# Reviewing a minibinder interface on a DUF541 protein

The site on this DUF541 domain-containing protein from Campylobacterales poses a mixed chemical problem. It combines a helix bearing both polar and hydrophobic side chains, a strand with exposed backbone, and a loop rich in nonpolar residues. A binder has to cover the greasy patches while accommodating the hydrogen-bonding groups between them.

Target sequence: MKKHYLLFTCLPLSLFSYEVEFEKRFVKELKPDTLSTQIEITTKSNSIITVSKILNRFSKEIKSNNHVDIYFKNYLVYPLYKKDTNNLPKIISYLGKLQYKVSSNSASSLNSFIYSINQLKEKRQTSVELSSLSWKIKKSSEESAYELLRFQAIKWGNTYAKNLSVSLNTQCKIKAIKIKLNSNKADSSFTSFDKHDGFILPTFALENLALDALYSLDCK

The starting design is a three-helix minibinder of 66 residues: DPSDEQLNLFALMLYMVMSRLEKSGKNSPENKKAIKEAEYLIRAIKDGKADKSIFNAAYKIIKRFQ

Modelled complex:
């Protein structure tokens, strides 16, 4: 009885080489280091000269401040019209707006800045609106954290491959590491409150930066 | 004890509440009362006279108008 010794004996030797594939997430908690907010100064008068004088006074005070970073500035003046049954629009006043986006690494500096702006406010003619108060991570801090996470992912993978080789009594080597950055900071909403000996105090949320590493190992 | 950072965050949040109230309700007696209370709380915090009741009152106003 003759048996076929086909190339199938070569296939079992190929099956002893296999790939191990898995994913691991690396996370770093960062304390936000930049506080940012939007400021809108609104003034209304029947005199465009008065509107301009008020806005320029605020602009001068803001420009002289050395403790906050200004990264957006806008100056707007609009006429306001009377609604009339005869369909002829008539200018009755002017609305002026001065808009800023500001940031600081210090809540104290930002508070002092806002205080100085509010001291210029005239109650009947002027409003100061503070909005979108949020904590952010500086780009440089974010980049440094991702560099650290990439290094950790590579180091962990090399150690894992070595340990797996010992455990399986085989030789496992890293074939590939695919790295995908993942951040859950899309909305920089900032504030939670903690109880502390009967106090309710604001705290800022720690930001989680995440990196997903997909490992492919060849084991023989 | 609250840190300087926490004190300044309270003050900033109270300023945000004040600006929202001024924008939303020009002559509401309730809004005027809340604005005056926020001003008092900011002053108490800045003067270092804030105690547990001041911080809890600040929290209540911030949460109410957040």
């Amino acid at each position: 009885m003759k048996k076929h010794y086909l190339l199938f004996t070569c296939l079992p030797l190929s099956l002893f080489s296999y790939e191990v594939e898995f994913e691991k997430r690396f996370v770093k908690e960062l304390k936000p280091d930049t506080l940012s907010t939007q400021i809108e100064i609104t003034t209304k008068s029947n005199s465009i000269i008065t509107v301009s004088k008020i806005l320029n006074r605020f602009s001068k005070e803001i420009k002289s401040n050395n403790h906050v970073d200004i990264y957006f500035k806008n100056y707007l003046v609009y006429p306001l019209y009377k609604k009339d049954t005869n369909n002829l629009p008539k200018i009755i006043s002017y609305l002026g707006k001065l808009q800023y986006k500001v940031s600081s690494n210090s809540a104290s500096s930002l508070n002092s800045f806002i205080y100085s702006i509010n001291q210029l406010k005239e109650k009947r003619q002027t409003s100061v609106e503070l909005s979108s108060l949020s904590w952010k991570i500086k780009k440089s801090s974010e980049e440094s954290a991702y560099e650290l996470l990439r290094f950790q992912a590579i180091k962990w993978g090399n150690t894992y491959a070595k340990n797996l080789s010992v455990s399986l009594n085989t030789q496992c080597k890293i074939k590939a590491i695919k790295i995908k950055l993942n951040s859950n900071k899309a909305d920089s909403s900032f504030t939670s409150f903690d109880k502390h000996d009967g106090f309710i105090l604001p705290t800022f949320a720690l930001e989680n930066l995440a990196l997903d590493a997909l490992y492919s190992l060849d084991c023989k | 004890d609250p840190s300087d950072e926490q004190l300044n965050l309270f003050a900033l949040m109270l300023y945000m509440v004040m600006s929202r109230l001024e924008k939303s309700g020009k002559n509401s007696p309730e809004n005027k009362k809340a604005i005056k209370e926020a001003e008092y709380l900011i002053r108490a915090i800045k003067d270092g006279k804030a105690d547990k009741s001041i911080f809890n009152a600040a929290y209540k106003i911030i949460k109410r108008f957040q």

All structures and binding outcomes here are computer predictions, not measurements. Each variant is made from the running best and compared with it, and mutations always refer to the binder.

## The interface rim

Per the predictions, E5D appears to be neutral for binding. Near the start of binder helix 1, the glutamate lies against target F204, whereas the shorter aspartate only grazes target A107. The F204 contact seems to contribute little, and the starting design remains the running best.

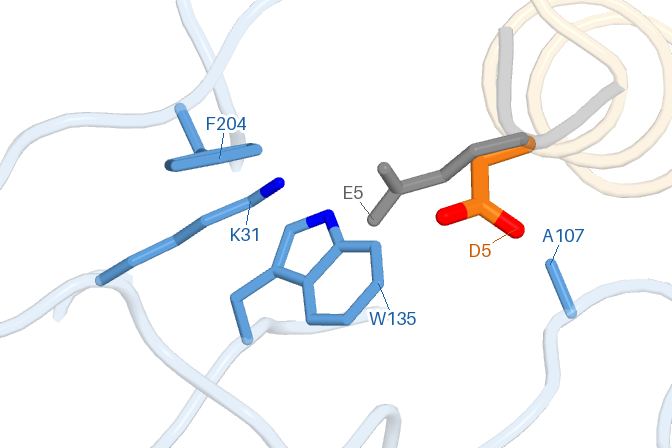
E5D, with the old side chain in gray, the new one in orange, and target K31, A107, W135 and F204 in blue. These views use one predicted model apiece and draw its polar contacts as dashes; only those that persist from model to model count as bonds in the text.

Following K52V, the binder is predicted to bind about as strongly as before. The lysine on helix 3 meets target G198 and F199, and valine keeps only F199. Neither the charge nor the extra reach looks necessary, but the mutation is not adopted.

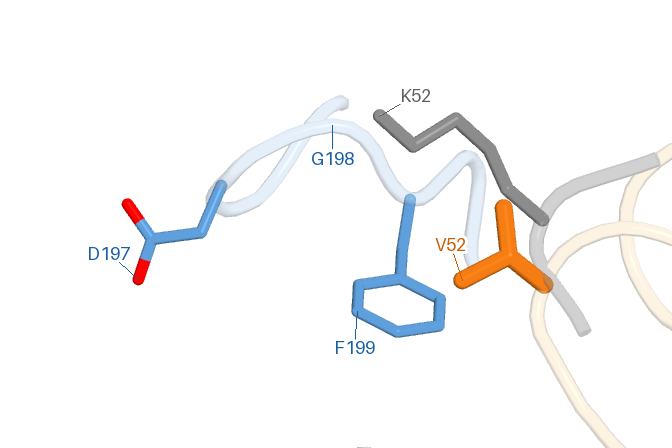
K52V beside target D197, G198 and F199.

Here K46Y raises predicted binding. The lysine on helix 2 hardly reaches target Y115, while the tyrosine rests against it. A broad, rigid ring probably covers this aromatic surface better than a flexible, charged chain does. This variant becomes the running best.

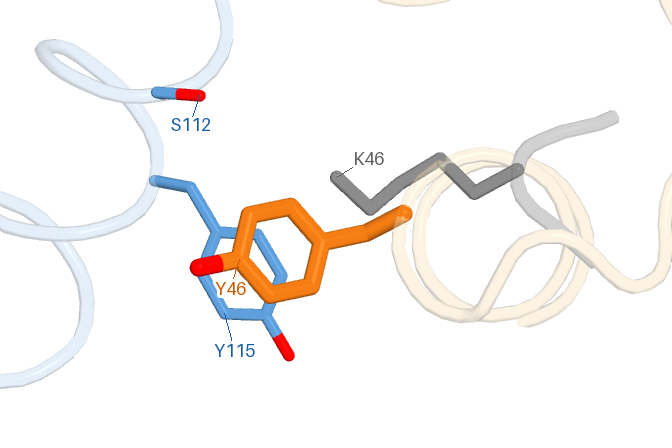
K46Y beside target S112 and Y115.

## The hydrophobic face and the target loop

The pair L9K and M16I appears to compromise predicted binding severely. Beforehand, on helix 1, L9 sits among target L35, A107, W135, F190 and P202, and M16 lies along target L130, S131 and L133. The variant cannot be placed reliably, so its contacts are unknown. Burying a lysine's charge is a plausible cause, though the branched isoleucine may also fit poorly. Both mutations are dropped.

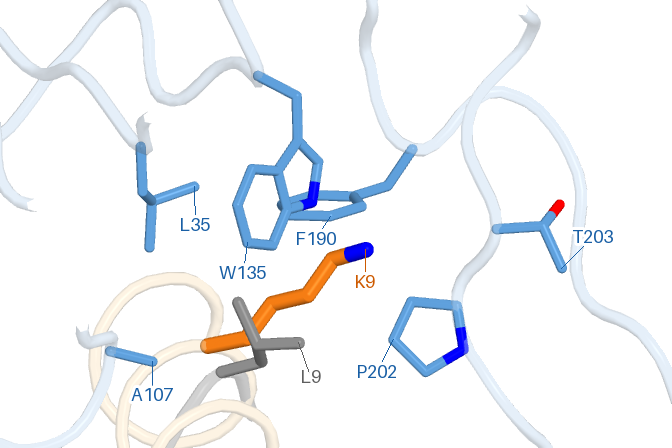
L9K laid onto the earlier design's pose, among target L35, A107, W135, F190, P202 and T203.

With F10Y, modelled binding is about as strong as before. This helix 1 ring gives up target F193 and P202 to lie against target I200 and hydrogen-bond to its backbone. The exchange seems roughly even, and F10 stays.

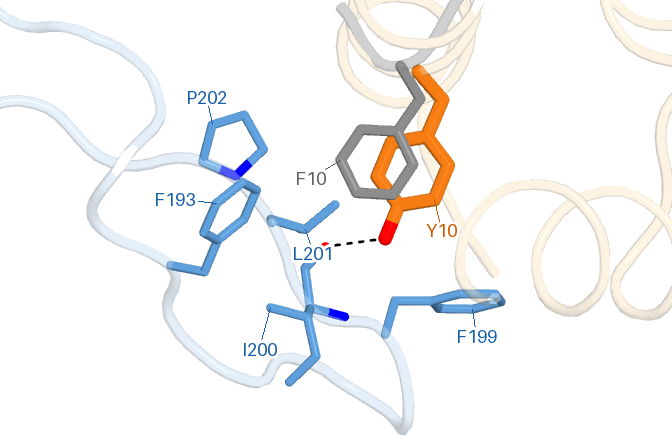
F10Y with target F193, F199, I200, L201 and P202.

Here F55L keeps predicted binding steady. Either side chain on helix 3 contacts target F199, suggesting that an aromatic ring is optional. Elsewhere, binder M13 gains target T191 and binder L9 loses target F190. The running best is unchanged.

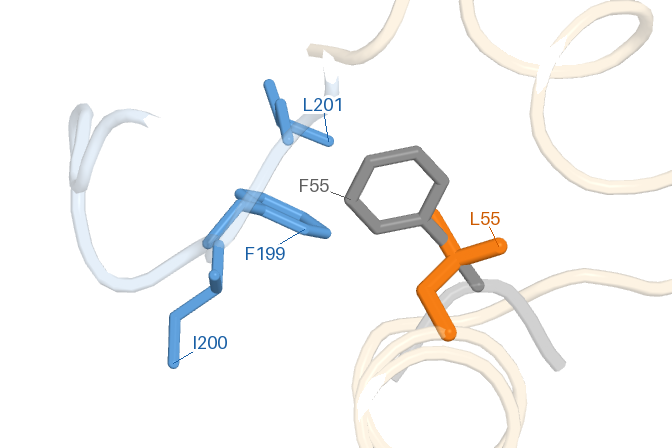
F55L beside target F199, I200 and L201.

In the predictions, Q6L together with R43K appears to boost binding. On helix 1, leucine keeps the glutamine's contact with target L201 and makes it a fully nonpolar pairing. On helix 2, arginine lies against target Y115 and hydrogen-bonds to it, while lysine only brushes it.

Binder Y59 also gains target F199, while binder P2, L9 and F10 lose target F199, F190 and F193, respectively. Better hydrophobic matching at position 6 could explain the gain, but neither mutation is tested alone. Both are carried forward.

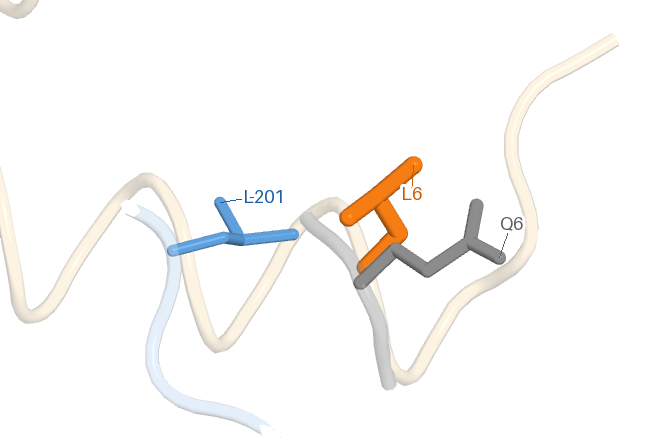
Q6L beside target L201.

Following L6Y, the binder is expected to bind more weakly. Tyrosine retains target L201 and adds target P202, and binder P2 and F10 pick up loop contacts too. However, binder I42 loses target Y115 and binder Y59 loses target F199. The larger ring may shift the binder at the expense of its other helices, so L6 stays.

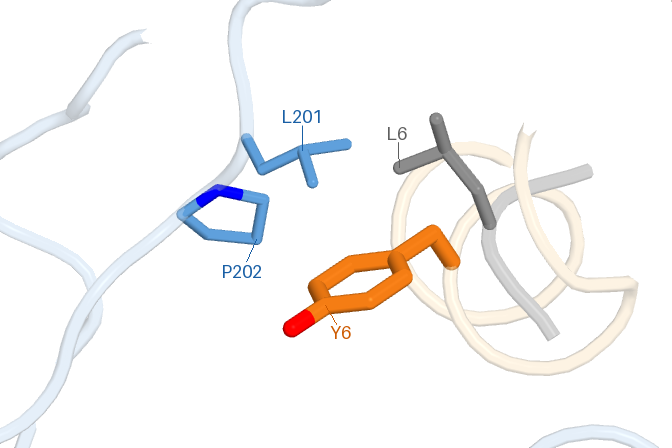
L6Y beside target L201 and P202.

## The target helix and the binder's C-terminal end

Here Y15L lowers predicted binding sharply. From helix 1, tyrosine spans target I114, N118 and L130, linking helix and strand. Leucine reaches only I114, and binder S19 loses its hydrogen bond to the backbone of target L130. Hydrophobicity alone seems insufficient; the flat ring or its polar tip may matter. Y15 is retained.

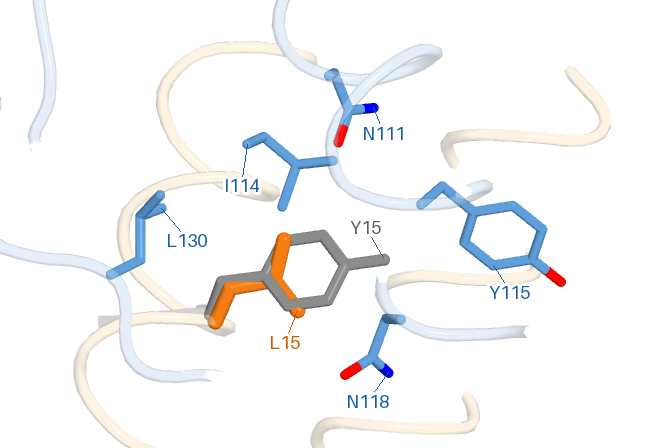
Y15L among target N111, I114, Y115, N118 and L130.

As modelled, I42V appears to be neutral. Isoleucine on helix 2 leans on target Y115, and valine, one carbon smaller, scarcely meets it. That contact looks dispensable by itself, although the running best keeps I42.

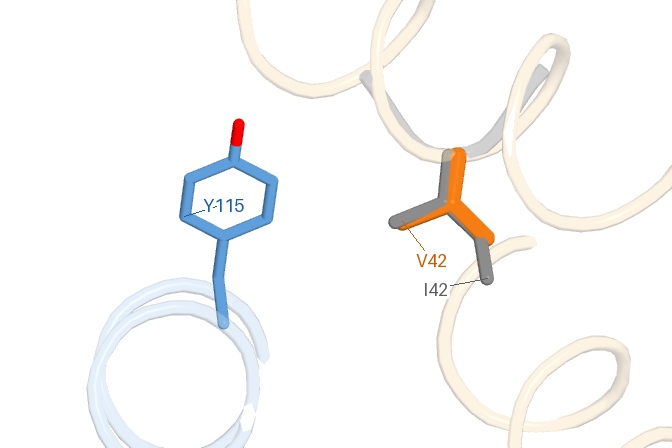
I42V beside target Y115.

After K43M, the binder is predicted to hold the target more weakly. Methionine settles against target Y115, which lysine only skims, and binder I42 loses its contact with that ring. Since I42V gives up much the same contact without penalty, the contacts do not readily explain this result. K43 stays.

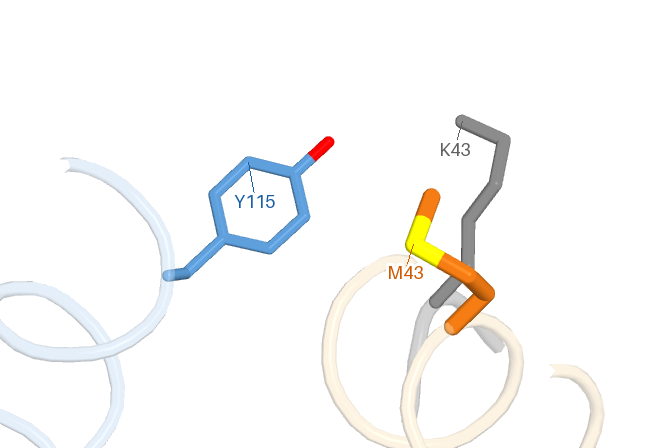
K43M beside target Y115.

Together, K63F and Q66M lower computed binding. Position 63 on helix 3 trades a marginal contact with target D197 for one with target I200. The terminal Q66 lies against I200 and hydrogen-bonds to its backbone, whereas methionine finds no stable partner.

Binder E5 gains a backbone hydrogen bond at target A107 and binder L6 gains target P202, but binder F10 and M13 lose target L201 and P202, respectively. Losing the glutamine's bond may contribute, though the two mutations cannot be separated. Neither is kept.

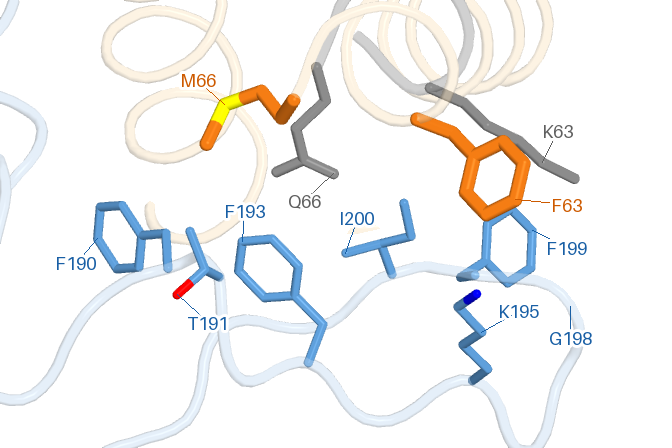
Q66M and K63F with the target region that includes F193, K195, F199 and I200.

Per the predictions, Y15H appears to leave binding about level. Histidine gives up target L130, keeps target I114, and hydrogen-bonds to target N111 and N118. Set beside Y15L, this suggests that the position suits a ring with polar groups that reaches N118. The running best keeps tyrosine.

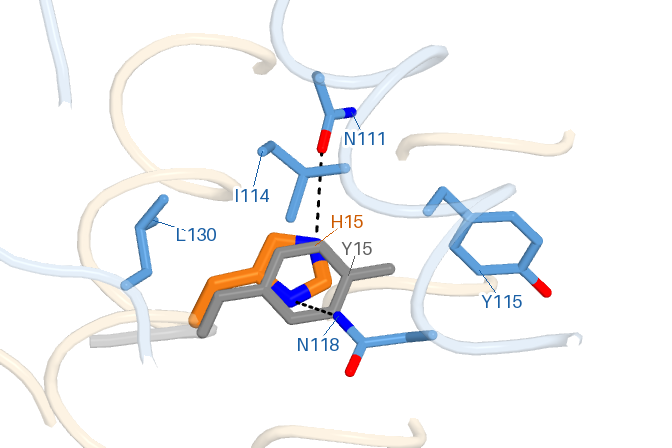
Y15H among target N111, I114, Y115, N118 and L130.

Following Y59R, expected binding is much as before. Arginine on helix 3 preserves the tyrosine's contact with target F199 and adds a salt bridge to target D197, whose backbone also gains a hydrogen bond with binder K63. The cost of pulling water from these groups may cancel the benefit. Y59 stays.

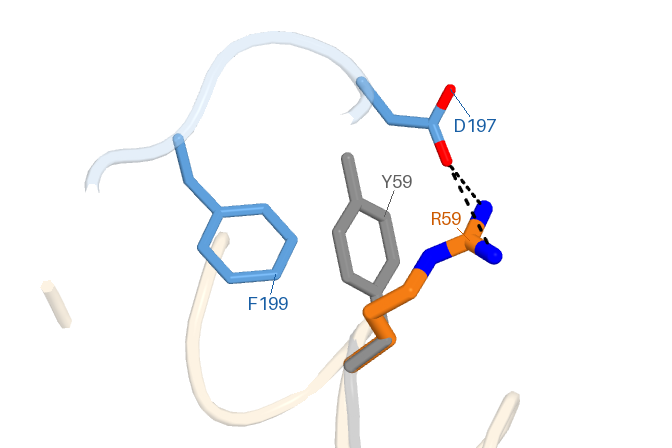
Y59R beside target D197 and F199.

Here E22V with Q66L lowers predicted binding greatly. Beforehand, E22 on helix 1 makes only glancing contact with target K121, and Q66 bonds to the backbone of target I200. No dependable bound arrangement emerges for the variant. A leucine side chain cannot make that bond, but valine also removes a charge and is less favorable in a helix, so either could be responsible. Both are discarded.

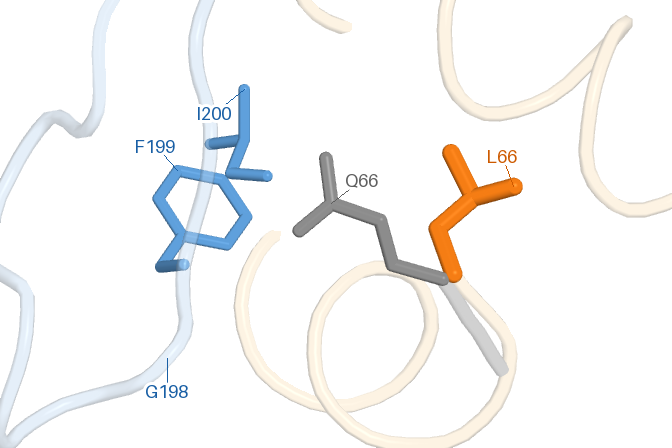
Q66L laid onto the earlier design's pose, beside target G198, F199 and I200.

## Helix 1 along the target strand and helix

In the modelled complex, M16F appears to compromise binding. Methionine follows target L130, S131 and L133, while phenylalanine meets L130 and S132. Loop contacts also rearrange: binder M13 moves from target P202 to F190 and F193, binder P2 gains target F199, and binder F10 and Y59 lose target L201 and F199, respectively. A flexible chain probably fits the strand better than a rigid ring. M16 stays.

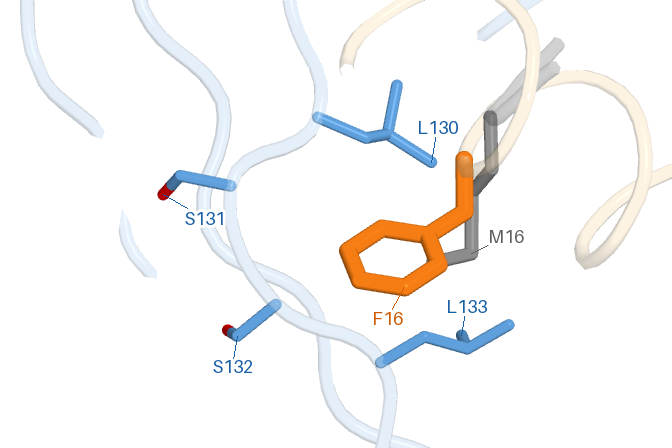
M16F along target L130, S131, S132 and L133.

Following N8A, the binder is predicted to bind more strongly. Alanine on helix 1 keeps contact with target A107, S108 and N111 while giving up the asparagine's hydrogen bond to N111. Binder E5 now meets target S106, hydrogen-bonding to it and to the backbone of A107. The smaller side chain plausibly lets the helices sit closer. N8A joins the running best.

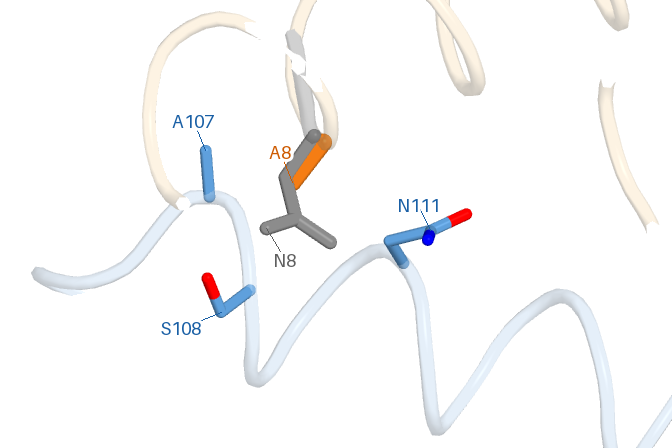
N8A beside target A107, S108 and N111.

Here A8I lowers predicted binding steeply. Isoleucine touches the same target residues as alanine, but binder E5 loses its bonds to target S106 and A107. A new salt bridge between binder E22 and target K121 does not compensate. Branched bulk likely holds the helices apart, consistent with alanine outperforming asparagine. A8 stays.

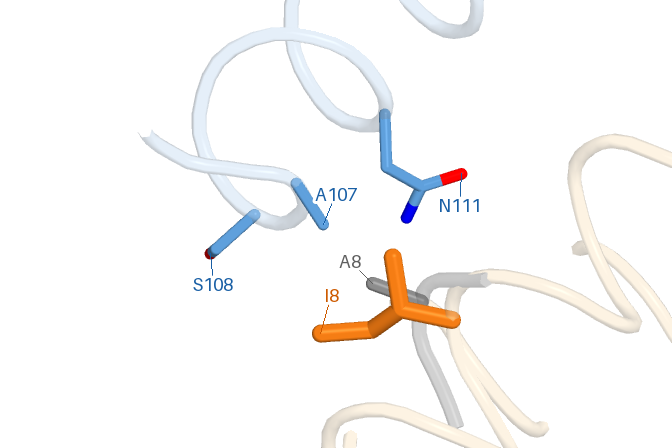
A8I beside target A107, S108 and N111.

## The interface as a whole

The overall best design carries Q6L, N8A, R43K and K46Y. It is predicted to bind far better than the start, with a confidently modelled interface.

Final sequence: DPSDELLALFALMLYMVMSRLEKSGKNSPENKKAIKEAEYLIKAIYDGKADKSIFNAAYKIIKRFQ

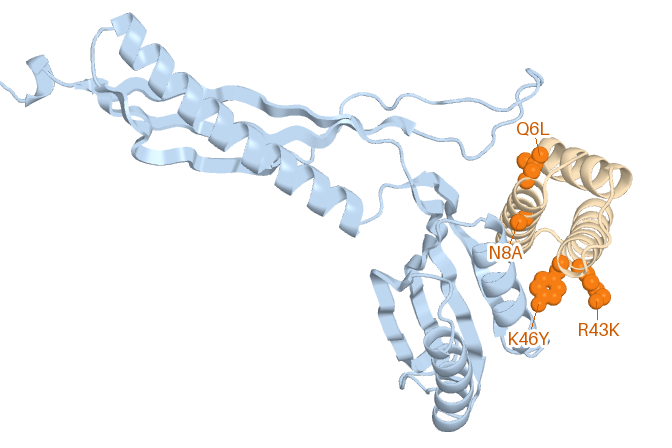
The final complex, with the target in pale blue, the binder in pale orange, and side chains that differ from the start as orange spheres.

The predictions favor a binder whose helix 1 fits closely across the target's helix and strand. They prefer a small side chain at position 8, with E5 bonding to target S106 through S108, a polar ring such as tyrosine or histidine at 15, and flexible methionine at 16. Binder L12 supplies hydrophobic contact, S19 bonds to the strand backbone, and K23 pairs with target E129, though none of these three is varied.

Around that core, they favor tyrosine at 46 against target Y115, and leucine at 6 in combination with lysine at 43. Binder F10, M13, Y59, I62 and K63 cover the target's nonpolar loop, while Q66 bonds to its backbone.

The predictions argue against bulk at 8, leucine at 15, methionine at 43, and aromatic rings at 6 or 16. A charge at 9 and nonpolar replacements at 66 also warrant caution, although that evidence comes only from paired mutations. Added hydrogen bonds or salt bridges at the loop do not by themselves improve predicted binding; side chains sized to the space available appear to matter more.